# A nanobody against 5-hydroxyisourate hydrolase

A tyrosine near the C terminus of 5-hydroxyisourate hydrolase sits on a loop at the edge of this binding site, offering an aromatic ring and a polar hydroxyl. Nearby strands carry leucines, histidines and a proline. Nothing here is measured in the lab: the structures are predictions, and each effect is judged from the modelled interface.

Target sequence: MSRSHITTHVLDTGTGRPAVGVSARLDRQTPDGWQEVAEGTTDDDGRITSLGPEALEAGTYRIDFETGSYFAAANTETFFPSVSLIFELTDPAQHYHVPLLISPFAYSTYRGS

Starting nanobody: QVQLQESGGGLVQAGGSLRLSCAASGYTGDFPYMGWYRQAPGKEREFVAAILLGDTLDYADSVKGRFTISRDNAKNTVYLQMNSLKPEDTAVYYCAAVLMTSDNRMYWGQGTQVTVSS

A model of the two together, with the target as the first chain:
Amino acid sequence: MSRSHITTHVLDTGTGRPAVGVSARLDRQTPDGWQEVAEGTTDDDGRITSLGPEALEAGTYRIDFETGSYFAAANTETFFPSVSLIFELTDPAQHYHVPLLISPFAYSTYRGS
Amino acid sequence: QVQLQESGGGLVQAGGSLRLSCAASGYTGDFPYMGWYRQAPGKEREFVAAILLGDTLDYADSVKGRFTISRDNAKNTVYLQMNSLKPEDTAVYYCAAVLMTSDNRMYWGQGTQVTVSS
Repeated sequence: MSRSHITTHVLDTGTGRPAVGVSARLDRQTPDGWQEVAEGTTDDDGRITSLGPEALEAGTYRIDFETGSYFAAANTETFFPSVSLIFELTDPAQHYHVPLLISPFAYSTYRGS
Repeated sequence: QVQLQESGGGLVQAGGSLRLSCAASGYTGDFPYMGWYRQAPGKEREFVAAILLGDTLDYADSVKGRFTISRDNAKNTVYLQMNSLKPEDTAVYYCAAVLMTSDNRMYWGQGTQVTVSS
């Protein structure tokens, strides 16, 4: 498998289309704070399939999405300058897909199956 | 493969009501997102209303107070009750859904025409 252990998909529910060109940063929690693991940008299908290594240790992770820049490029006002999702990777044998649905004044997430 | 089928469109006088239905088949899991979009001739498709996991509801400003989205999980069906219809509501209405699968993409129905005469 050539995809990263953590993947994401960003959908723009305001337009009903993939959110293309959204920058994201993946961090892992350590005793000293957050340590950067990877950076990525959503492709033409709104996906990041190369966001860090193919195998990660169990731990607490954070993905920061630069959604404000995405909406600014579309000349669209948004309430959220960015979206930060913190989640637990508890079983390293499983894949973790963390999608994000965004609109200018709302967002939601869930764990993809 | 999931399929979404809209129904309930038609011709209605301004001030009237219509109820749209969207039945999903070929998938039996949860829907993190189900919603309605519309497209009038010569215009971009626009968001109308959605219902998310946890029954969080979202509406476009132009339809708040007039349209109500709901769902029947037993029938895998989402509804759009449209009251106080205006000529500006004339459009093809599309059902859309996101599945709880690894292919987290937006799936679309074929659309149903709503025409509001003055």

Numbering is sequential along each chain, with no antibody scheme applied. The tyrosine is target Y110, and all substitutions are in the nanobody. Each variant is built on and compared with the current lead, initially the starting design.

## CDR1 and the edges of the site

In P32G/Y33R/S102E, CDR1 gives up a proline resting on target Y110 and a tyrosine against target T13 and L101, while CDR3 loses a serine with only glancing contacts. Predicted affinity is lower. E102 gains a salt bridge to target R3 and a hydrogen bond to H95, and R33 keeps the old partners, but G32 hardly reaches Y110. Lost nonpolar cover, or a charge beside a leucine, may outweigh the polar gains.

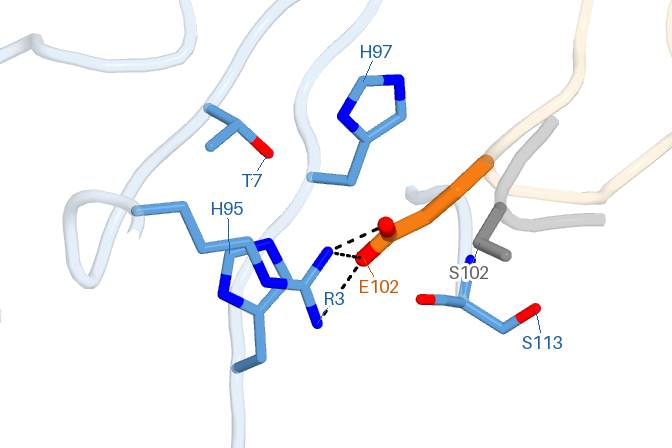
S102E near target R3, H95 and H97, with the old side chain gray, the new one orange and target residues blue. Dashes in these pictures mark polar contacts in a single prediction; only those that persist from model to model count as bonds in the text.

D58G/L99F/R105I replaces three light contacts: CDR2's D58 with target S103, and in CDR3, L99 with target Y110 and R105 with target H9, L11 and R47. The set is predicted to be severely damaging. No reliable complex emerges, and the old contacts do not explain why.

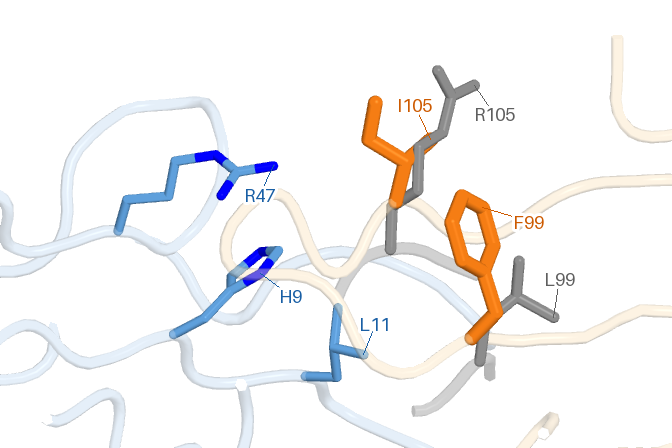
R105I and L99F, with target H9, L11 and R47.

Y33V/V98T shrinks the side chain over target T13 and L101 and adds a hydroxyl where CDR3's V98 meets target L11. Predicted binding is reduced. V33 retains both partners, but T98 only grazes L11, and binder M106 leaves target G16. A polar group probably suits this leucine surface poorly, though losing the ring could also matter.

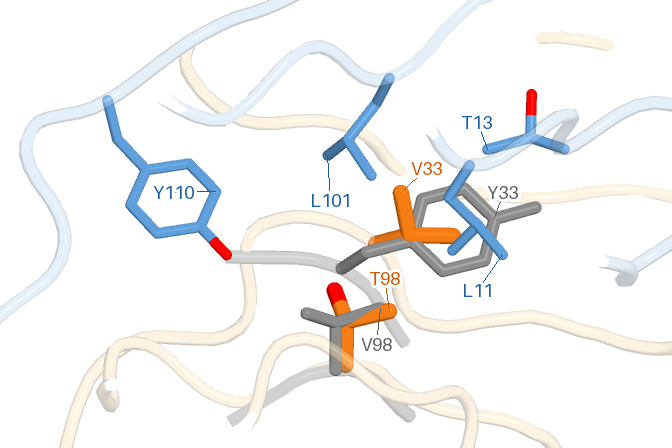
Y33V and V98T, with target L11, T13 and L101.

Y33I/L52I/L99S changes the same tyrosine and two leucines, which brush target S108 (from CDR2) and Y110, respectively. Predicted affinity is far lower. The model cannot place this variant convincingly, so no substitution can be singled out.

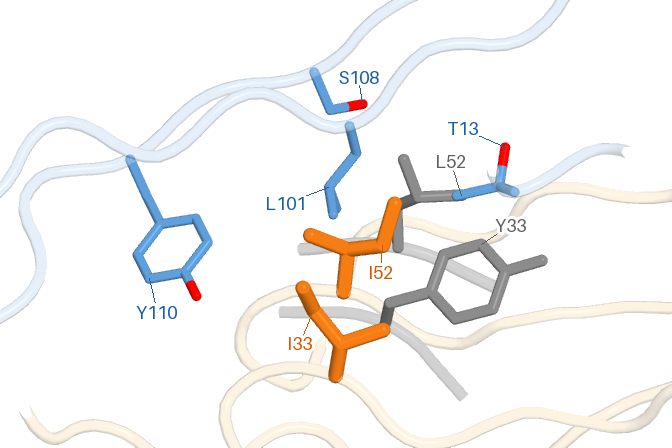
Y33I and L52I, with target T13, L101 and S108.

## CDR3 and the target's strands

L53R/S102A/N104I alters two peripheral residues, L53 beside target Y110 and S102 near target H97, along with N104, which hydrogen-bonds to both and lies against target H9 and P99. Predicted binding is essentially unchanged. I104 trades those hydrogen bonds for nonpolar contact with target L11 and L101, the A102 backbone bonds to H97, and R53 finds no lasting partner. Gains and losses may cancel, and the starting design stays the lead.

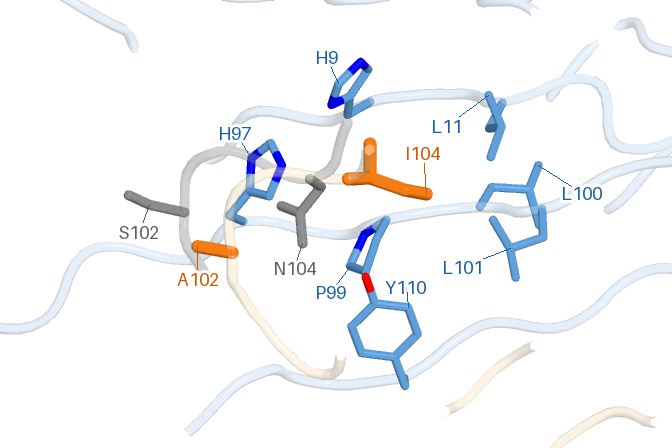
N104I and S102A, with target H9, L11, H97, P99 and L101.

V98F/L99I/M100S rewrites a stretch of CDR3 running from target L11 to Y110, where M100 leans on the ring and bonds through its backbone to target S113. Predicted binding is sharply reduced, leaving no dependable pose. Phenylalanine may be too bulky at 98, or serine too small to cover Y110.

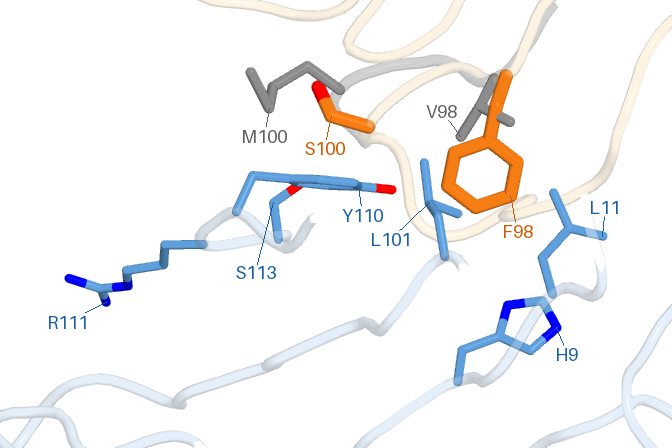
M100S and V98F, with target L11, Y110 and S113.

P32V/Y33Q/L52Y revisits the CDR1 pair over target Y110, T13 and L101, plus the leucine near target S108. This is predicted to be damaging. V32 adds contact with L101 and Y52 hydrogen-bonds to T13, but Q33 is left skimming both, suggesting that an amide replaces the ring poorly.

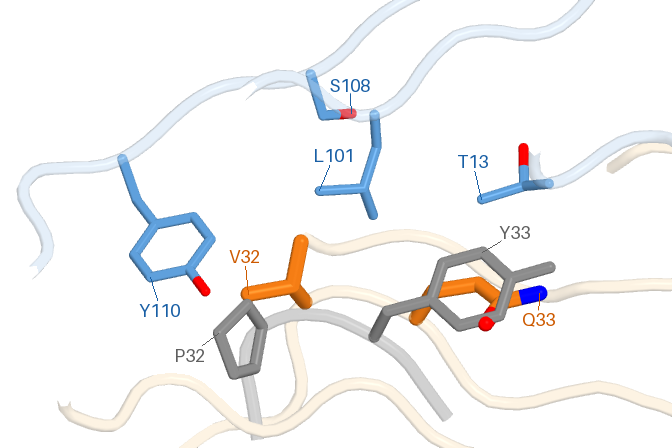
P32V and Y33Q, with target T13, L101 and Y110.

With L52T/V98F/M100H, the residues facing target S108, L11 and Y110 all change. Predicted affinity falls steeply, and the binding mode is uncertain. Both V98F variants fare this way, consistent with crowding near L11, but both also remove M100.

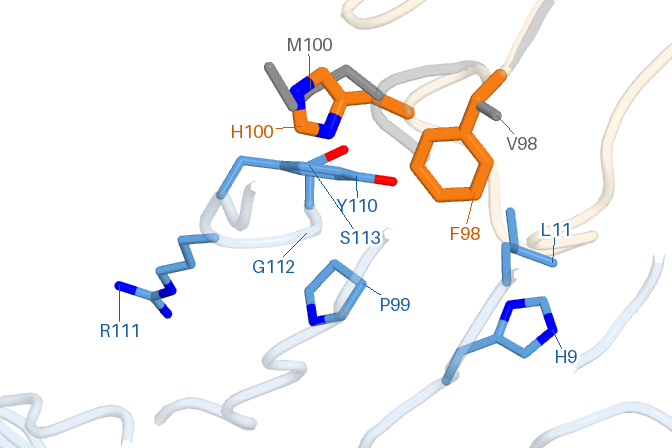
M100H and V98F laid onto the earlier design's pose, with target L11, Y110 and S113.

Y33F/D58E/N104L removes the hydroxyl from the ring over target T13 and L101, lengthens the acid near target S103, and replaces the asparagine bonded to target H97 and Y110. Predicted binding is improved, making this the current lead. L104 keeps the backbone bond to target H9 and nestles among V10, L11, P99, L100, L101 and Y110. E58 now hydrogen-bonds to S103, while F33 stays on T13. Filling a hydrophobic hollow is a plausible explanation, although the longer acid may share the credit.

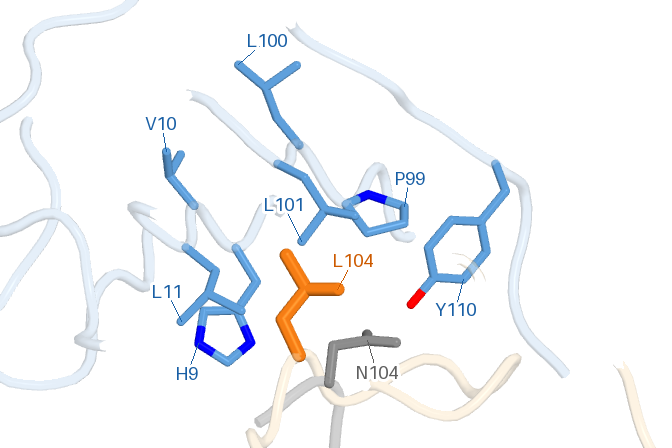
N104L, with target H9, V10, L11, P99, L100, L101 and Y110.

L53Y/L99D/L104F replaces that nestled leucine and two others, L53 now resting on target Y110 and L99 grazing it. Predicted affinity is lower. F104 contacts target H97 and G112 and leaves the leucine cluster, Y53 disengages, and the backbone bonds from binder T101 and S102 disappear. The ring seems a poor fit for the hollow.

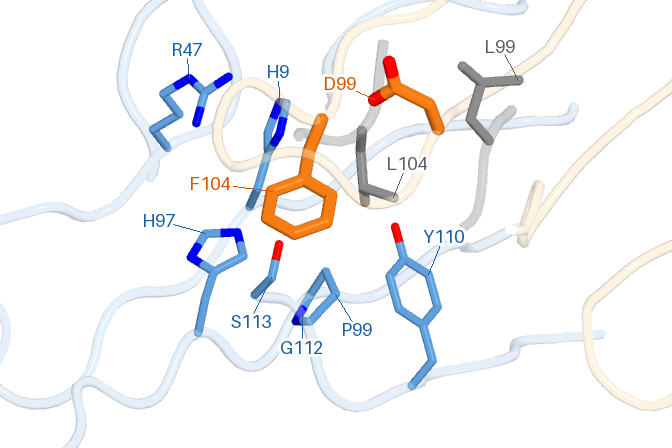
L104F and L99D, with target H9, H97, Y110 and G112.

## The rim around the hollow

F31Y/F33L/L52Q changes a CDR1 residue with no persistent target contact, the ring on target T13, and the leucine near target S108. The combination is predicted to be tolerated, without a clear gain, so it is not carried forward. L33 covers T13 and target L101, Q52 hydrogen-bonds to S108, and Y31 remains unengaged. Position 33 apparently need not be aromatic.

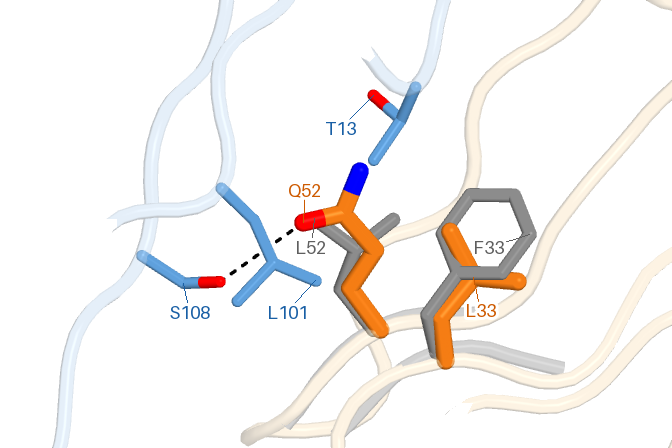
F33L and L52Q, with target T13, L101 and S108.

P32V/D103N swaps the proline on target Y110 and neutralizes the CDR3 aspartate that forms a salt bridge with target R47. Predicted affinity is higher, and this becomes the lead. V32 spans target L101 and Y110, while N103 holds R47 by a hydrogen bond. The wider nonpolar contact may help, and the earlier setback with P32V probably came from its companions.

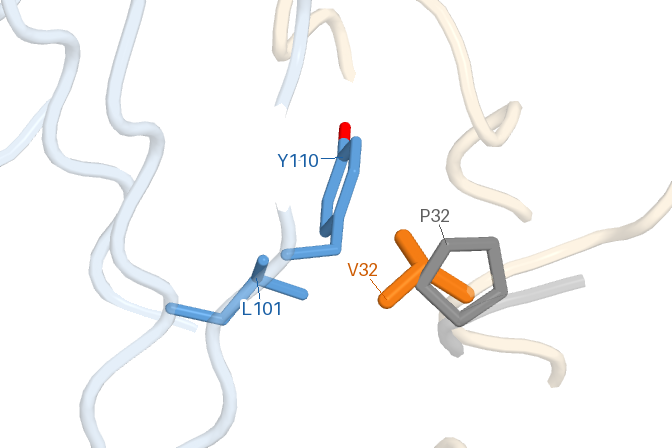
P32V, with target L101 and Y110.

N103Y/L104V enlarges the residue bonded to target R47 and shortens the leucine in the hollow. Here predicted binding is reduced. Y103 both bonds to and lies against R47, but V104 loses target V10, L100, L101 and Y110. Valine is likely too short to fill the space.

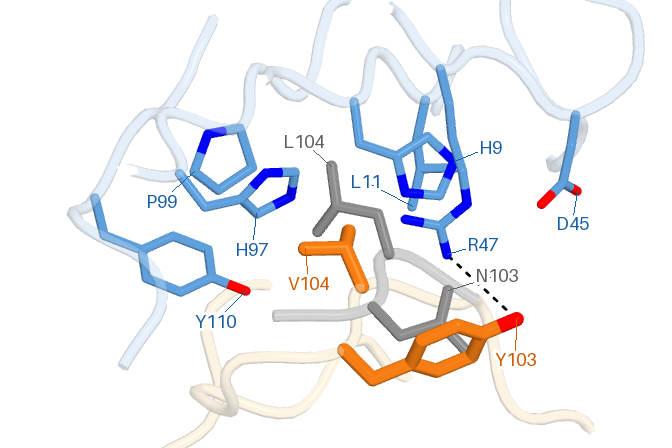
L104V and N103Y, with target H9, L11, R47 and P99.

T28N/L52N/L99P involves a CDR1 threonine with no stable partner, a leucine skimming target A106 and S108, and another skimming target Y110. The set is predicted to be advantageous and becomes the lead. The new residues touch the target no more than the old, although binder L53 now rests on S108. Contacts explain little here, but proline might stiffen CDR3 in a useful shape.

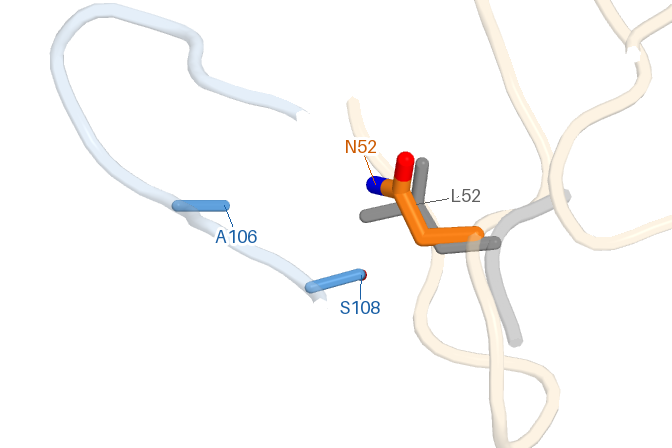
L52N, with target A106 and S108.

## The two flanks of the interface

V32M/L104M/M106T changes the valine on target L101 and Y110, the leucine in the hollow, and the CDR3 methionine over target L11 and G16. Predicted affinity is much lower. M32 extends to target S108 and T109, M104 loses target L100 and Y110, and T106 scarcely reaches its partners. Looser nonpolar packing may be responsible.

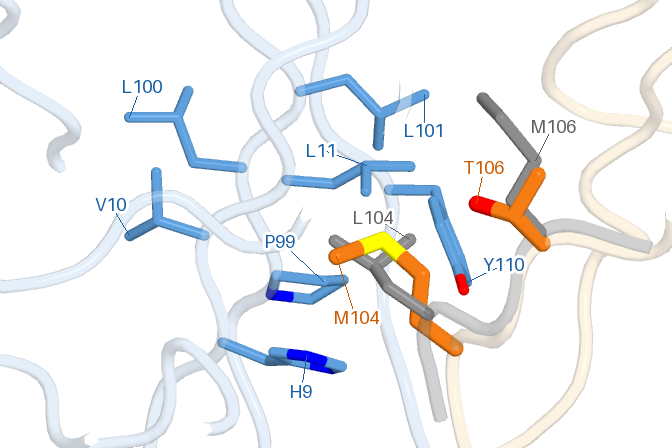
L104M and M106T, with target H9, L11, P99, L100 and Y110.

V32M/T101S/M106Q changes the same valine and methionine, plus the threonine whose backbone bonds to target Y110. This is predicted to be strongly damaging. M32 and S101 preserve the old contacts, while Q106 bonds to the target G16 backbone but leaves L11. Since L104 is retained, suspicion falls on V32M or the loss of M106, which these variants cannot separate.

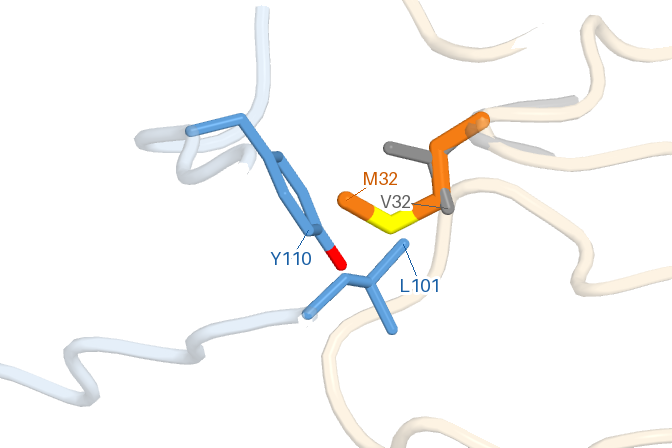
V32M, with target L101 and Y110.

## What this target wants

The best design carries T28N/P32V/Y33F/L52N/D58E/L99P/D103N/N104L. Its modelled interface is confident, and its predicted binding is far better than at the start.

Final nanobody: QVQLQESGGGLVQAGGSLRLSCAASGYNGDFVFMGWYRQAPGKEREFVAAINLGDTLEYADSVKGRFTISRDNAKNTVYLQMNSLKPEDTAVYYCAAVPMTSNLRMYWGQGTQVTVSS

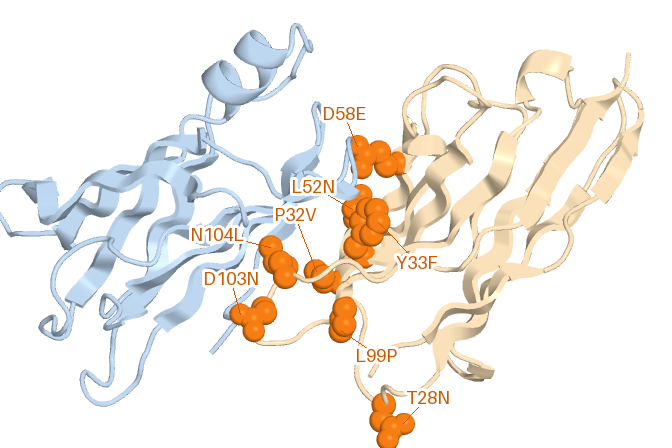
The final complex, with the target pale blue, the binder pale orange and side chains that differ from the start as orange spheres.

The predictions favor a hydrophobic center, with leucine at binder position 104 in the hollow around target L11, P99 and L101. Around it they favor valine at 32 over target L101 and Y110, phenylalanine or leucine at 33 over target T13, valine at 98, and methionines at 100 and 106. Framework Y37 and W108, never varied, hold the target's T13–G16 stretch.

At the rim, they favor binder E58 bonding to target S103 and a neutral N103 bonding to target R47, with CDR3 backbone bonds to target H9, H97 and Y110. Proline at binder 99 and asparagine at 52 accompany a gain despite little contact.

Substitutions always came in groups, so individual preferences remain inferences. The predictions argue against phenylalanine at binder 98 or 104, valine at 104, glycine or methionine at 32, and polar replacements at 33, 98, 100 or 106. New hydrogen bonds or salt bridges should not be expected to repay lost nonpolar packing.